Designing a minibinder for a DsrH-like protein

The target is a DsrH-like protein from an unclassified Methanothrix, and the sequence used here may be just one domain of it.

Target sequence: MDVFLLTKPPKSERSELCLKLLVRSERSRLYLAGDGVYHLLSQAGEIPPSCDVLACKEDVAARGVVPSGRAEVLDEFYDNLVEEVMESTGRFFSF

Starting binder, 82 residues: NLKKQVEKLLSFLQKLFDRIRAEYDNSGASKDEVDHNYKLLDALEKYYEKLMKNNGLSDEILERFFEILESVLSQLESIANQ

Computed backbone of the complex, before any changes:
Amino acid sequence: MDVFLLTKPPKSERSELCLKLLVRSERSRLYLAGDGVYHLLSQAGEIPPSCDVLACKEDVAARGVVPSGRAEVLDEFYDNLVEEVMESTGRFFSF
Amino acid sequence: NLKKQVEKLLSFLQKLFDRIRAEYDNSGASKDEVDHNYKLLDALEKYYEKLMKNNGLSDEILERFFEILESVLSQLESIANQ
């Protein structure tokens, strides 16, 4: 299981690289924080449908993003992220 | 020993983030970028303490911890070179 943390908005250089690596990963979970939660607004064609998506509740609320049901919204976002990264045998990528 | 290496890297990263955060105006790094990495590092330290209290620090777990802290360091070096 590869774990991706994405904090940059859609159309940024870092987010485009993240999405390219996501497509090449066999099993992945995408954690969205900061401006990364804006990826929930430009959905369907950018995040592979096989990728599980998780979002920081605090950052979603602060930006007025309405969760679409595509992502699981987490209260203790960084605690959950660290637990999964530590228990995963895959790679951790941060953008 | 590996436990000491992990603890040294944790301490080093926290001190380095503190310096970068103190110099935001001159660093070229965004406040949000540094804050996200700080929260990640804080969560990693909290997880380490939980395992330490429960005698859960095997060599395999420490190697995983070191791998992830090296990823955080690489992100920080990218920030510092902007």

The site spans a target helix carrying Tyr78, Val82 and Met86, strand residues such as Phe92 and Ser94, and a loop carrying Thr7 and Lys8. The binder faces it with its second and third helices. All structures and outcomes here are model predictions, so experiments might show something different.

Each step makes one or two substitutions in the reference, the best binder up to that point.

Step 1. Phe65Leu and Gln75Glu, both in the binder's third helix, are predicted to be tolerated, with no real gain. Leucine lies against the target's Met86 as phenylalanine does. Gln75 only grazes the target's Ser94 and Phe95, whereas glutamate forms a salt bridge with its Arg14. The new charge pair does not lift the design, and neither substitution is kept.

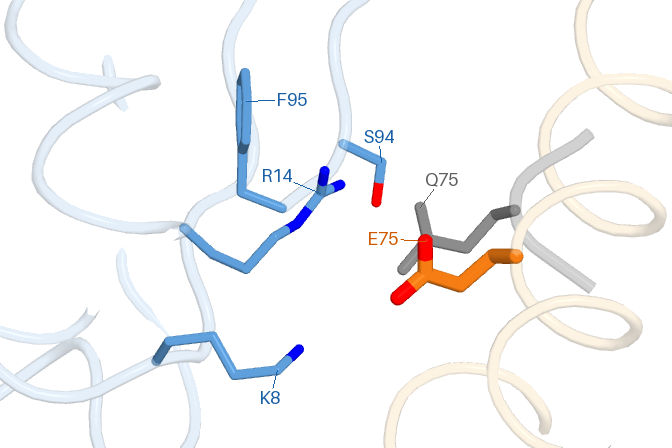
Gln75Glu near target Lys8, Arg14, Ser94 and Phe95, with the old side chain gray, the new one orange and target residues blue. The close-ups each come from a single predicted structure, whose polar contacts are dashed; the discussion ignores those that don't recur across predictions.

Step 2. Lys39His, in the second helix, leaves the design about level by the score. Both side chains rest on the target's Tyr78, which suggests that this contact does not need lysine's full positive charge. The reference is unchanged.

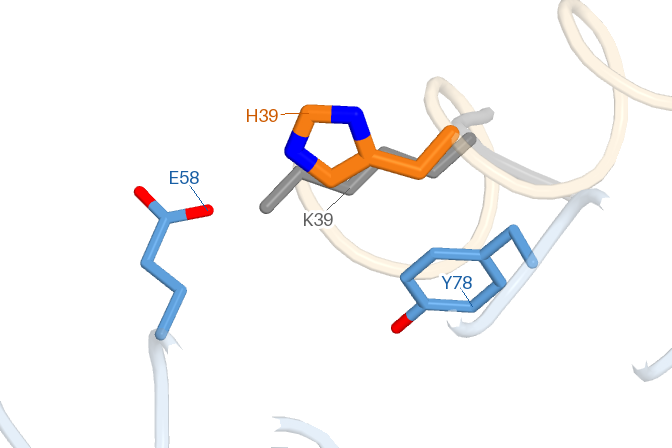
Lys39His with target Glu58 and Tyr78.

Step 3. Ser71Ile outperforms the reference in silico. The small, polar serine in the third helix hardly reaches the target's Phe92, while isoleucine packs against the ring. Covering an aromatic surface with a larger nonpolar side chain is the likely benefit. Ile71 is carried forward.

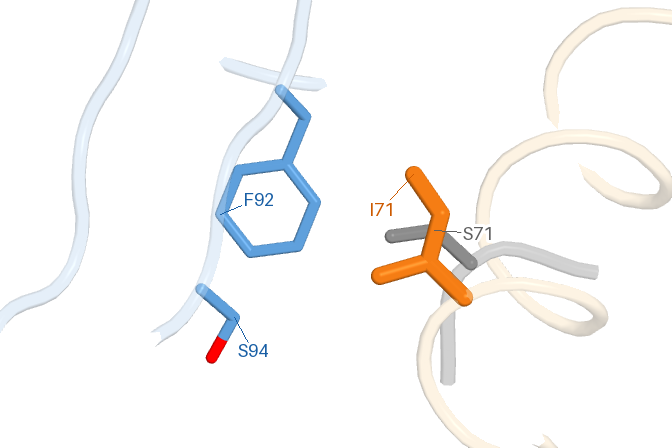
Ser71Ile beside target Phe92 and Ser94.

Step 4. His36Ile with Phe65Leu is superior by the score. In the second helix, His36 touches the target's Thr7, and isoleucine adds packing on its Tyr78. Leu65 again preserves the contact with target Met86. The extra packing at position 36 may be responsible, but neither substitution is tested alone. Both enter the reference.

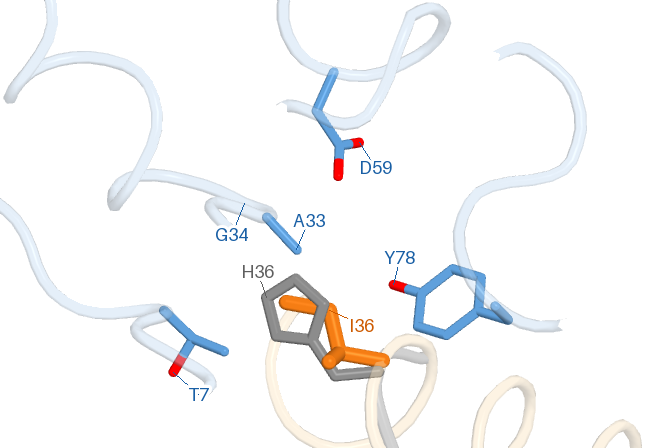
His36Ile among target Thr7, Ala33, Gly34, Asp59 and Tyr78.

Step 5. Ile36Gln is predicted to be advantageous. Glutamine keeps the contact with the target's Thr7, reaches its Ala33 and Gly34, and hydrogen bonds to Tyr78 where isoleucine only packs. A flexible side chain with a polar tip may suit this partly polar corner, although several other interface contacts shift too. Gln36 is adopted.

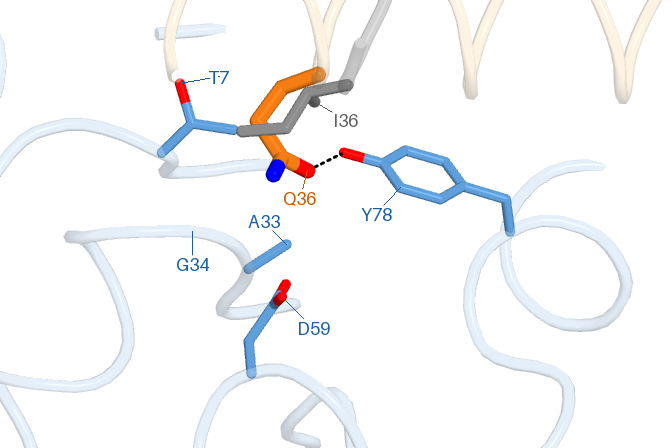
Ile36Gln among target Thr7, Ala33, Gly34, Asp59 and Tyr78.

Step 6. Arg64Leu is expected to hurt. From the third helix, arginine hydrogen bonds to the target backbone at Val85, Ser88 and Gly90, where a helix runs into a loop, and also lies against Met86. Leucine retains only the Met86 contact. Carbonyl groups at a helix end are good partners for arginine, and losing those bonds probably explains the drop. Arg64 stays.

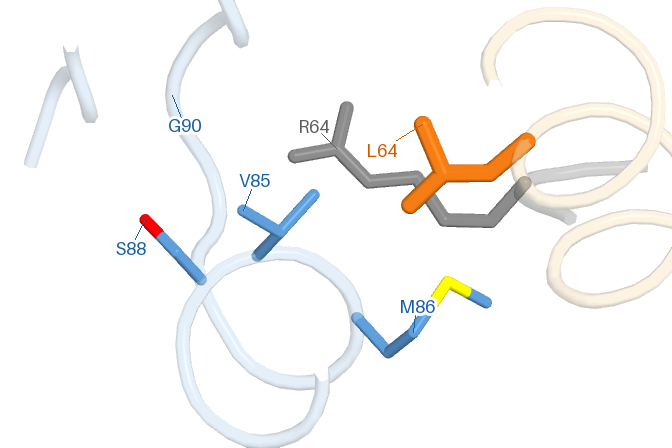
Arg64Leu with target Val85, Met86, Ser88 and Gly90.

Step 7. Glu23Leu and Ala43Ser together outperform the reference in silico. Position 23, in the first helix, has no lasting target contact with either residue. In the second helix, Ala43 touches only the target's Tyr78, while serine also meets Asp79 and Val82 and hydrogen bonds to both the side chain and backbone of Asp79. A small hydroxyl seems well suited here, though the pairing prevents crediting it alone. Both are kept, and the new model also has binder Tyr47 hydrogen bonded to target Glu87.

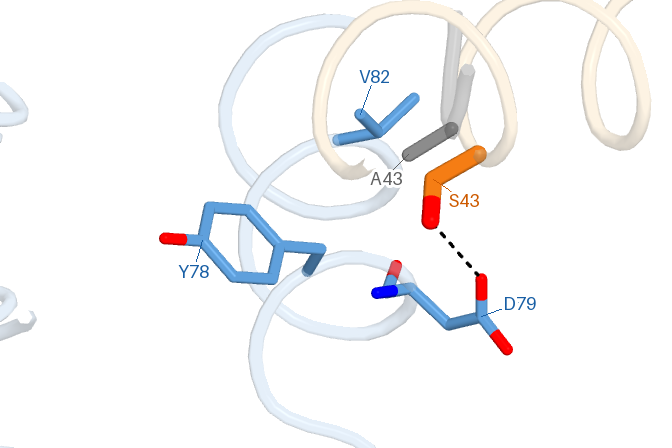
Ala43Ser with target Tyr78, Asp79 and Val82.

Step 8. Glu33Tyr with Gln75Lys is far inferior by the score. Glu33, in the second helix, forms a salt bridge with the target's Lys8, and tyrosine replaces this with uncharged packing. Lys75 keeps glutamine's hydrogen bond to target Ser94 and adds some packing there. The lost charge pair is the more obvious suspect, but the added lysine could also contribute. The pair is dropped.

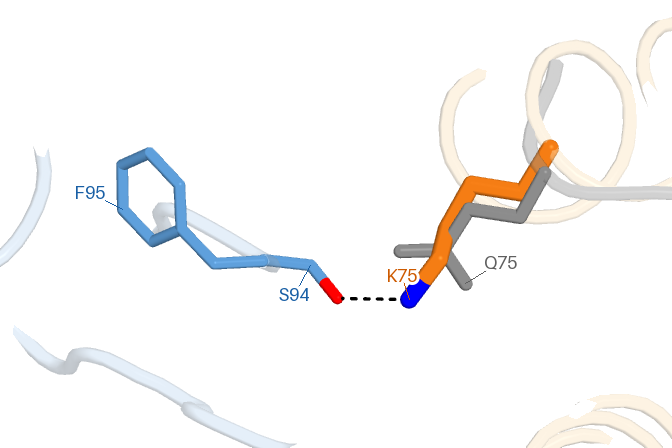
Gln75Lys beside target Ser94 and Phe95.

Step 9. Leu40Val and Tyr47Leu, both in the second helix, are predicted to be severely damaging. Valine still touches the target's Tyr78, with a shorter side chain than leucine. Tyr47 spreads over target Val82, Glu83 and Met86 and bonds to Glu87, whereas leucine reaches only Val82 and Met86. Shrinking two side chains plausibly leaves the target helix less well covered. Neither is retained.

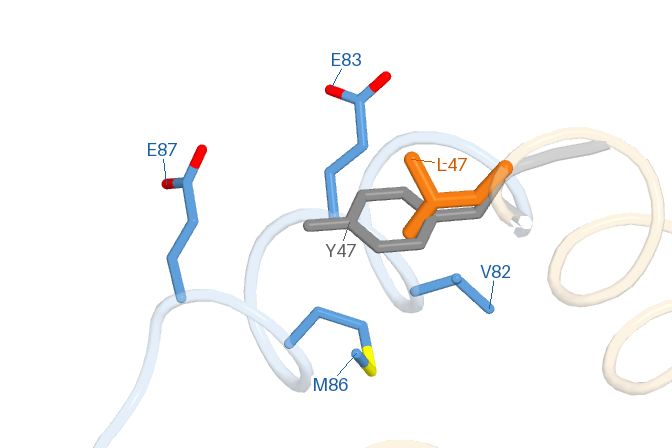
Tyr47Leu with target Val82, Glu83, Met86 and Glu87.

Step 10. Glu33Ala underperforms by a wide margin in silico. Alanine loses the salt bridge to the target's Lys8 and makes no stable contact in its place. This single substitution shows the importance of position 33 to the prediction and, with step 8, suggests that Lys8 wants an acidic partner. Glu33 remains.

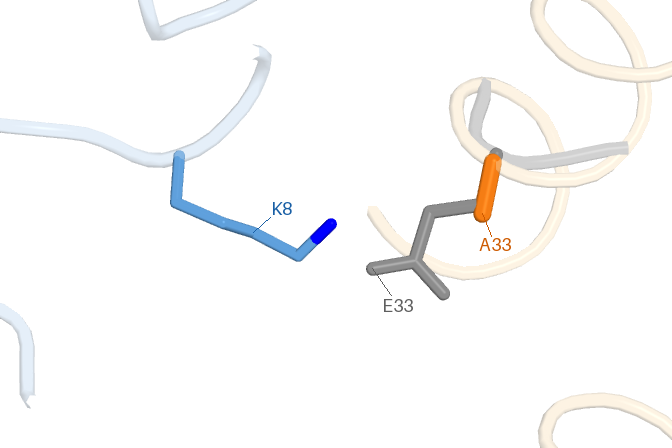
Glu33Ala opposite target Lys8.

Step 11. Lys39Arg with Lys46Gly is expected neither to help nor to hurt. In this reference, Lys39 rests on the target's Tyr78 and forms a salt bridge with its Glu58. Arginine does both and adds a bridge to Asp59. Further along the second helix, glycine removes a marginal contact with target Asp79. Glycine tends to destabilize helices, so a gain and a loss could be cancelling. The reference stands.

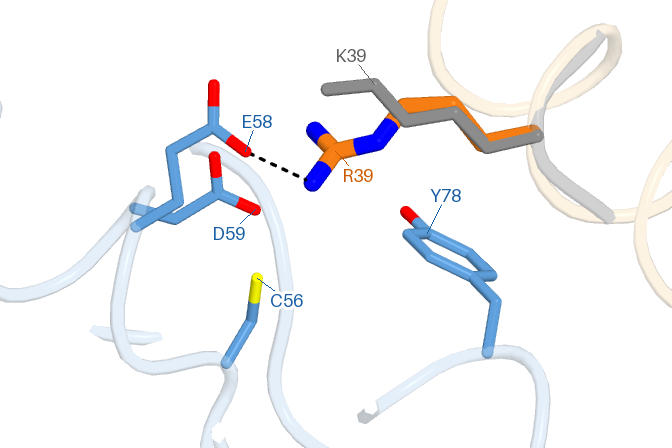
Lys39Arg with target Cys56, Glu58, Asp59 and Tyr78.

Step 12. Leu44Phe and Tyr47Met give a design that is much inferior by the score. Phenylalanine extends position 44 of the second helix from the target's Val82 to its Met86, while binder Ile68 loses contact with that methionine. Met47 keeps tyrosine's packing partners but not the bond to target Glu87. Crowding by the new ring, loss of the tyrosine, or both may be responsible. Both are discarded.

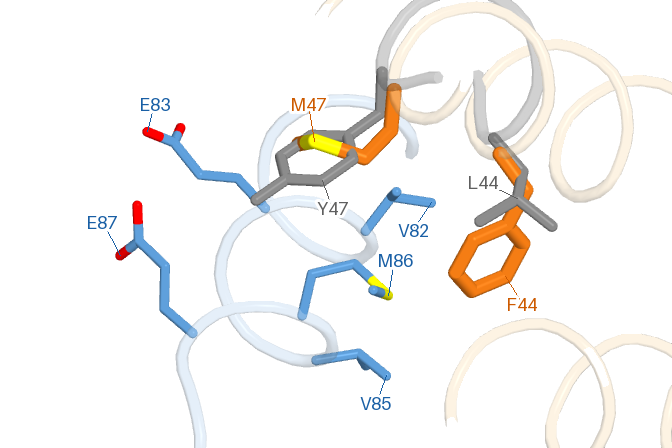
Leu44Phe and Tyr47Met with target Val82, Glu83, Val85, Met86 and Glu87.

Step 13. Arg21Lys is predicted to be damaging. Neither residue at this first-helix position holds a contact with the target, and the charge is the same. The interface contacts do not explain the result, and Arg21 is left in place.

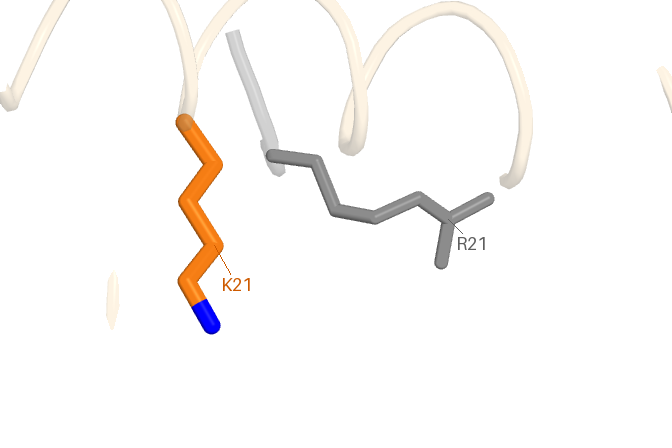
Arg21Lys, with the old binder laid onto the new pose and no target residue close enough to draw.

Step 14. Lys39Gln with Leu65Met performs on a par with the reference in silico. Glutamine gives up the salt bridge to the target's Glu58 but stays on Tyr78, and methionine takes over leucine's contact with target Met86. Both positions appear to accept several side chains that preserve the packing. Neither substitution is carried forward.

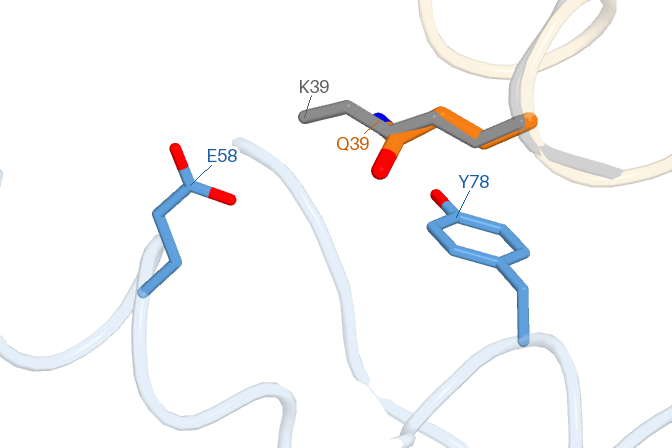
Lys39Gln with target Glu58 and Tyr78.

Step 15. Asp32Glu and Leu44Ile, in the second helix, are predicted to be tolerated without benefit. Asp32 only brushes the target's Arg63. The longer glutamate forms a salt bridge with it but also approaches the target's Asp35, a like charge that may offset the attraction. Isoleucine sits on target Val82 as leucine does. The reference stays the same.

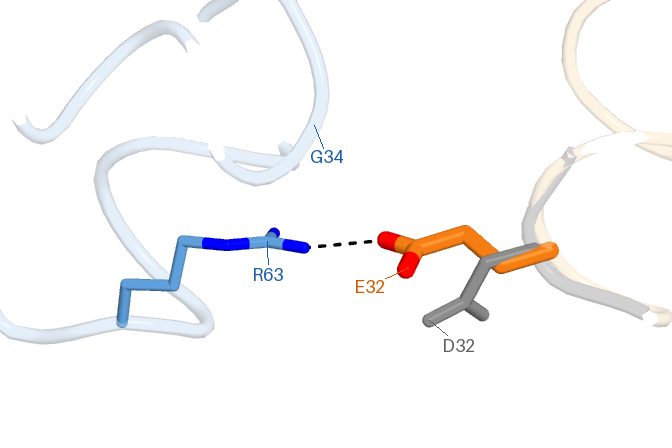
Asp32Glu near target Gly34 and Arg63.

Step 16. Leu40Asn is expected to hurt badly. Asparagine still touches the target's Tyr78, but it brings an amide into largely nonpolar surroundings, near target Leu5, Leu81, Val82 and Phe92. Binder Ser43 also loses its packing and backbone hydrogen bond with target Asp79. With step 9, this suggests that position 40 needs both leucine's reach and its hydrophobicity. Leu40 stays.

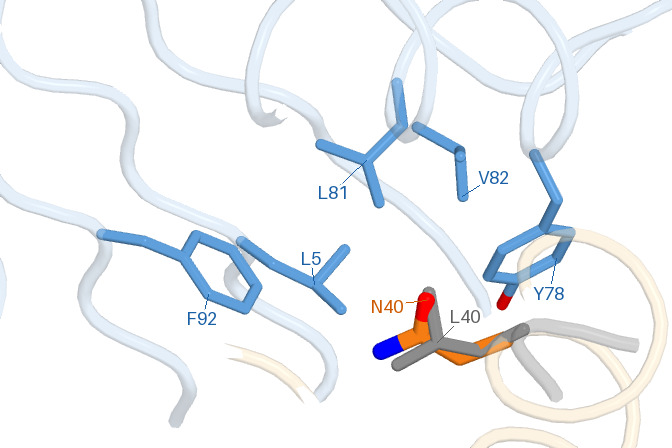
Leu40Asn among target Leu5, Tyr78, Leu81, Val82 and Phe92.

Step 17. Ile61Ser strongly underperforms in silico. Both residues, in the third helix, make only glancing contact with the target's Met86. The bond from binder Tyr47 to target Glu87 disappears, but it also does so in the neutral steps 11, 14 and 15, so it is a weak explanation. Isoleucine may instead support the binder's own helix packing. It is retained.

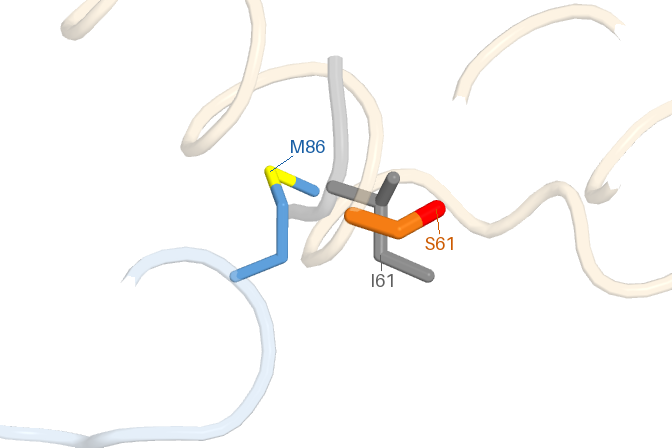
Ile61Ser near target Met86.

Step 18. Gln36Phe with Gln75Phe is predicted to be highly damaging. Gln36 touches only the target's Thr7 in this reference, and phenylalanine adds Leu5, Ala33 and Tyr78. However, Phe75 loses the hydrogen bond to target Ser94. The binder's Glu33 also parts from target Lys8, Leu40 from Tyr78, and Leu44 from Val82. The added bulk may shift the binder out of its fit, though the two effects cannot be separated. Neither is kept.

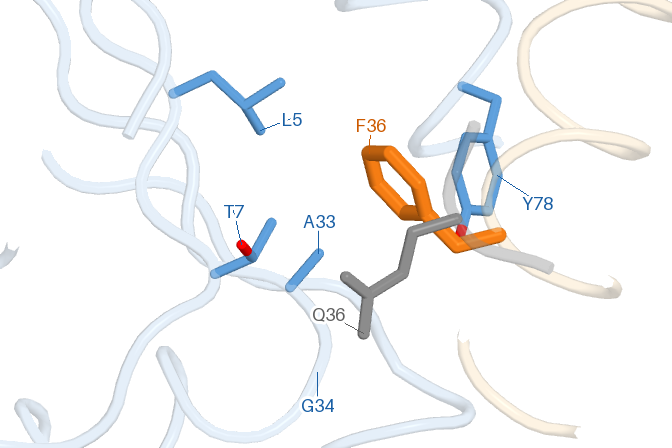
Gln36Phe among target Leu5, Thr7, Ala33, Gly34 and Tyr78.

Step 19. By the score, Ile61Val is far inferior. Valine is just one carbon smaller and skims the target's Met86 as isoleucine does, while binder Ser43 and Tyr47 lose contacts with target Asp79 and Glu87. The direct contact does not account for so large a drop. Since both serine and valine fare poorly, isoleucine's full volume may be needed inside the binder. Ile61 stays.

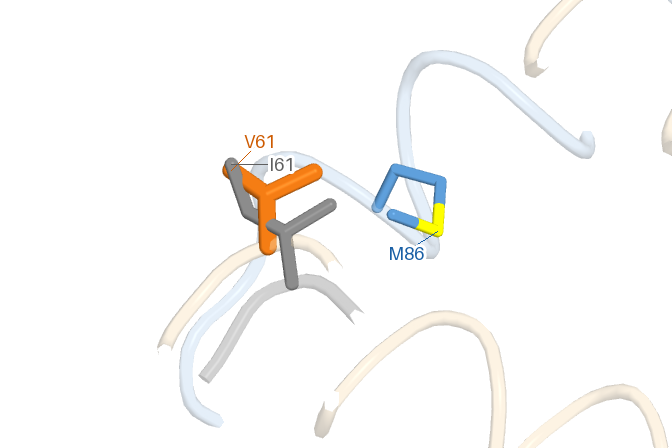
Ile61Val near target Met86.

The best design is the one from step 7. It differs from the start by Glu23Leu, His36Gln, Ala43Ser, Phe65Leu and Ser71Ile, is far superior by the score, and has a confidently predicted interface.

Final binder: NLKKQVEKLLSFLQKLFDRIRALYDNSGASKDEVDQNYKLLDSLEKYYEKLMKNNGLSDEILERLFEILEIVLSQLESIANQ

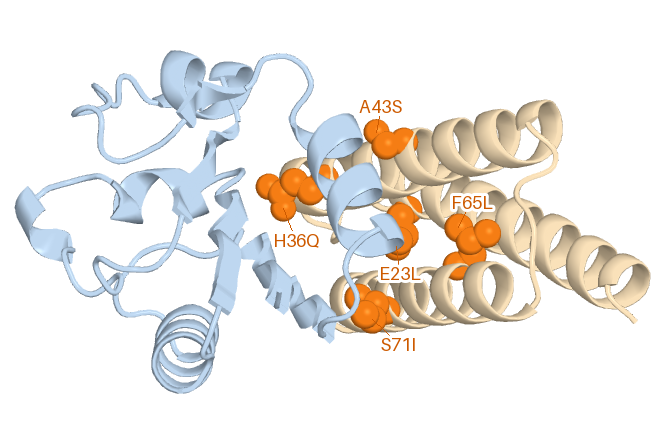
The final complex, with the target pale blue, the binder pale orange and side chains that differ from the start shown as orange spheres.

For this target, the predictions favor a hydrophobic center with well-placed polar partners around it. Binder Leu40 covers target Tyr78, a leucine or isoleucine at 44 covers Val82, and Tyr47 spans Val82, Glu83 and Met86. From the third helix, a nonpolar residue at 65 meets target Met86, while Ile68 and Ile71 cover Phe92.

Among the polar residues, the clearest preferences are for an acid at binder position 33, facing target Lys8, and for arginine at 64, bonding to the target backbone. The favored design also has glutamine at 36 by target Thr7, serine at 43 by Asp79 and glutamine at 75 by Ser94. Position 39 is permissive, and variants with extra salt bridges from 32, 39 or 75 bring no net gain.

The predictions argue against removing Glu33 or Arg64, making position 40 polar, shrinking Ile61, or replacing Arg21 with lysine. With less certainty, because these substitutions come in pairs, they also discourage replacing Tyr47 or placing phenylalanine at 36, 44 or 75.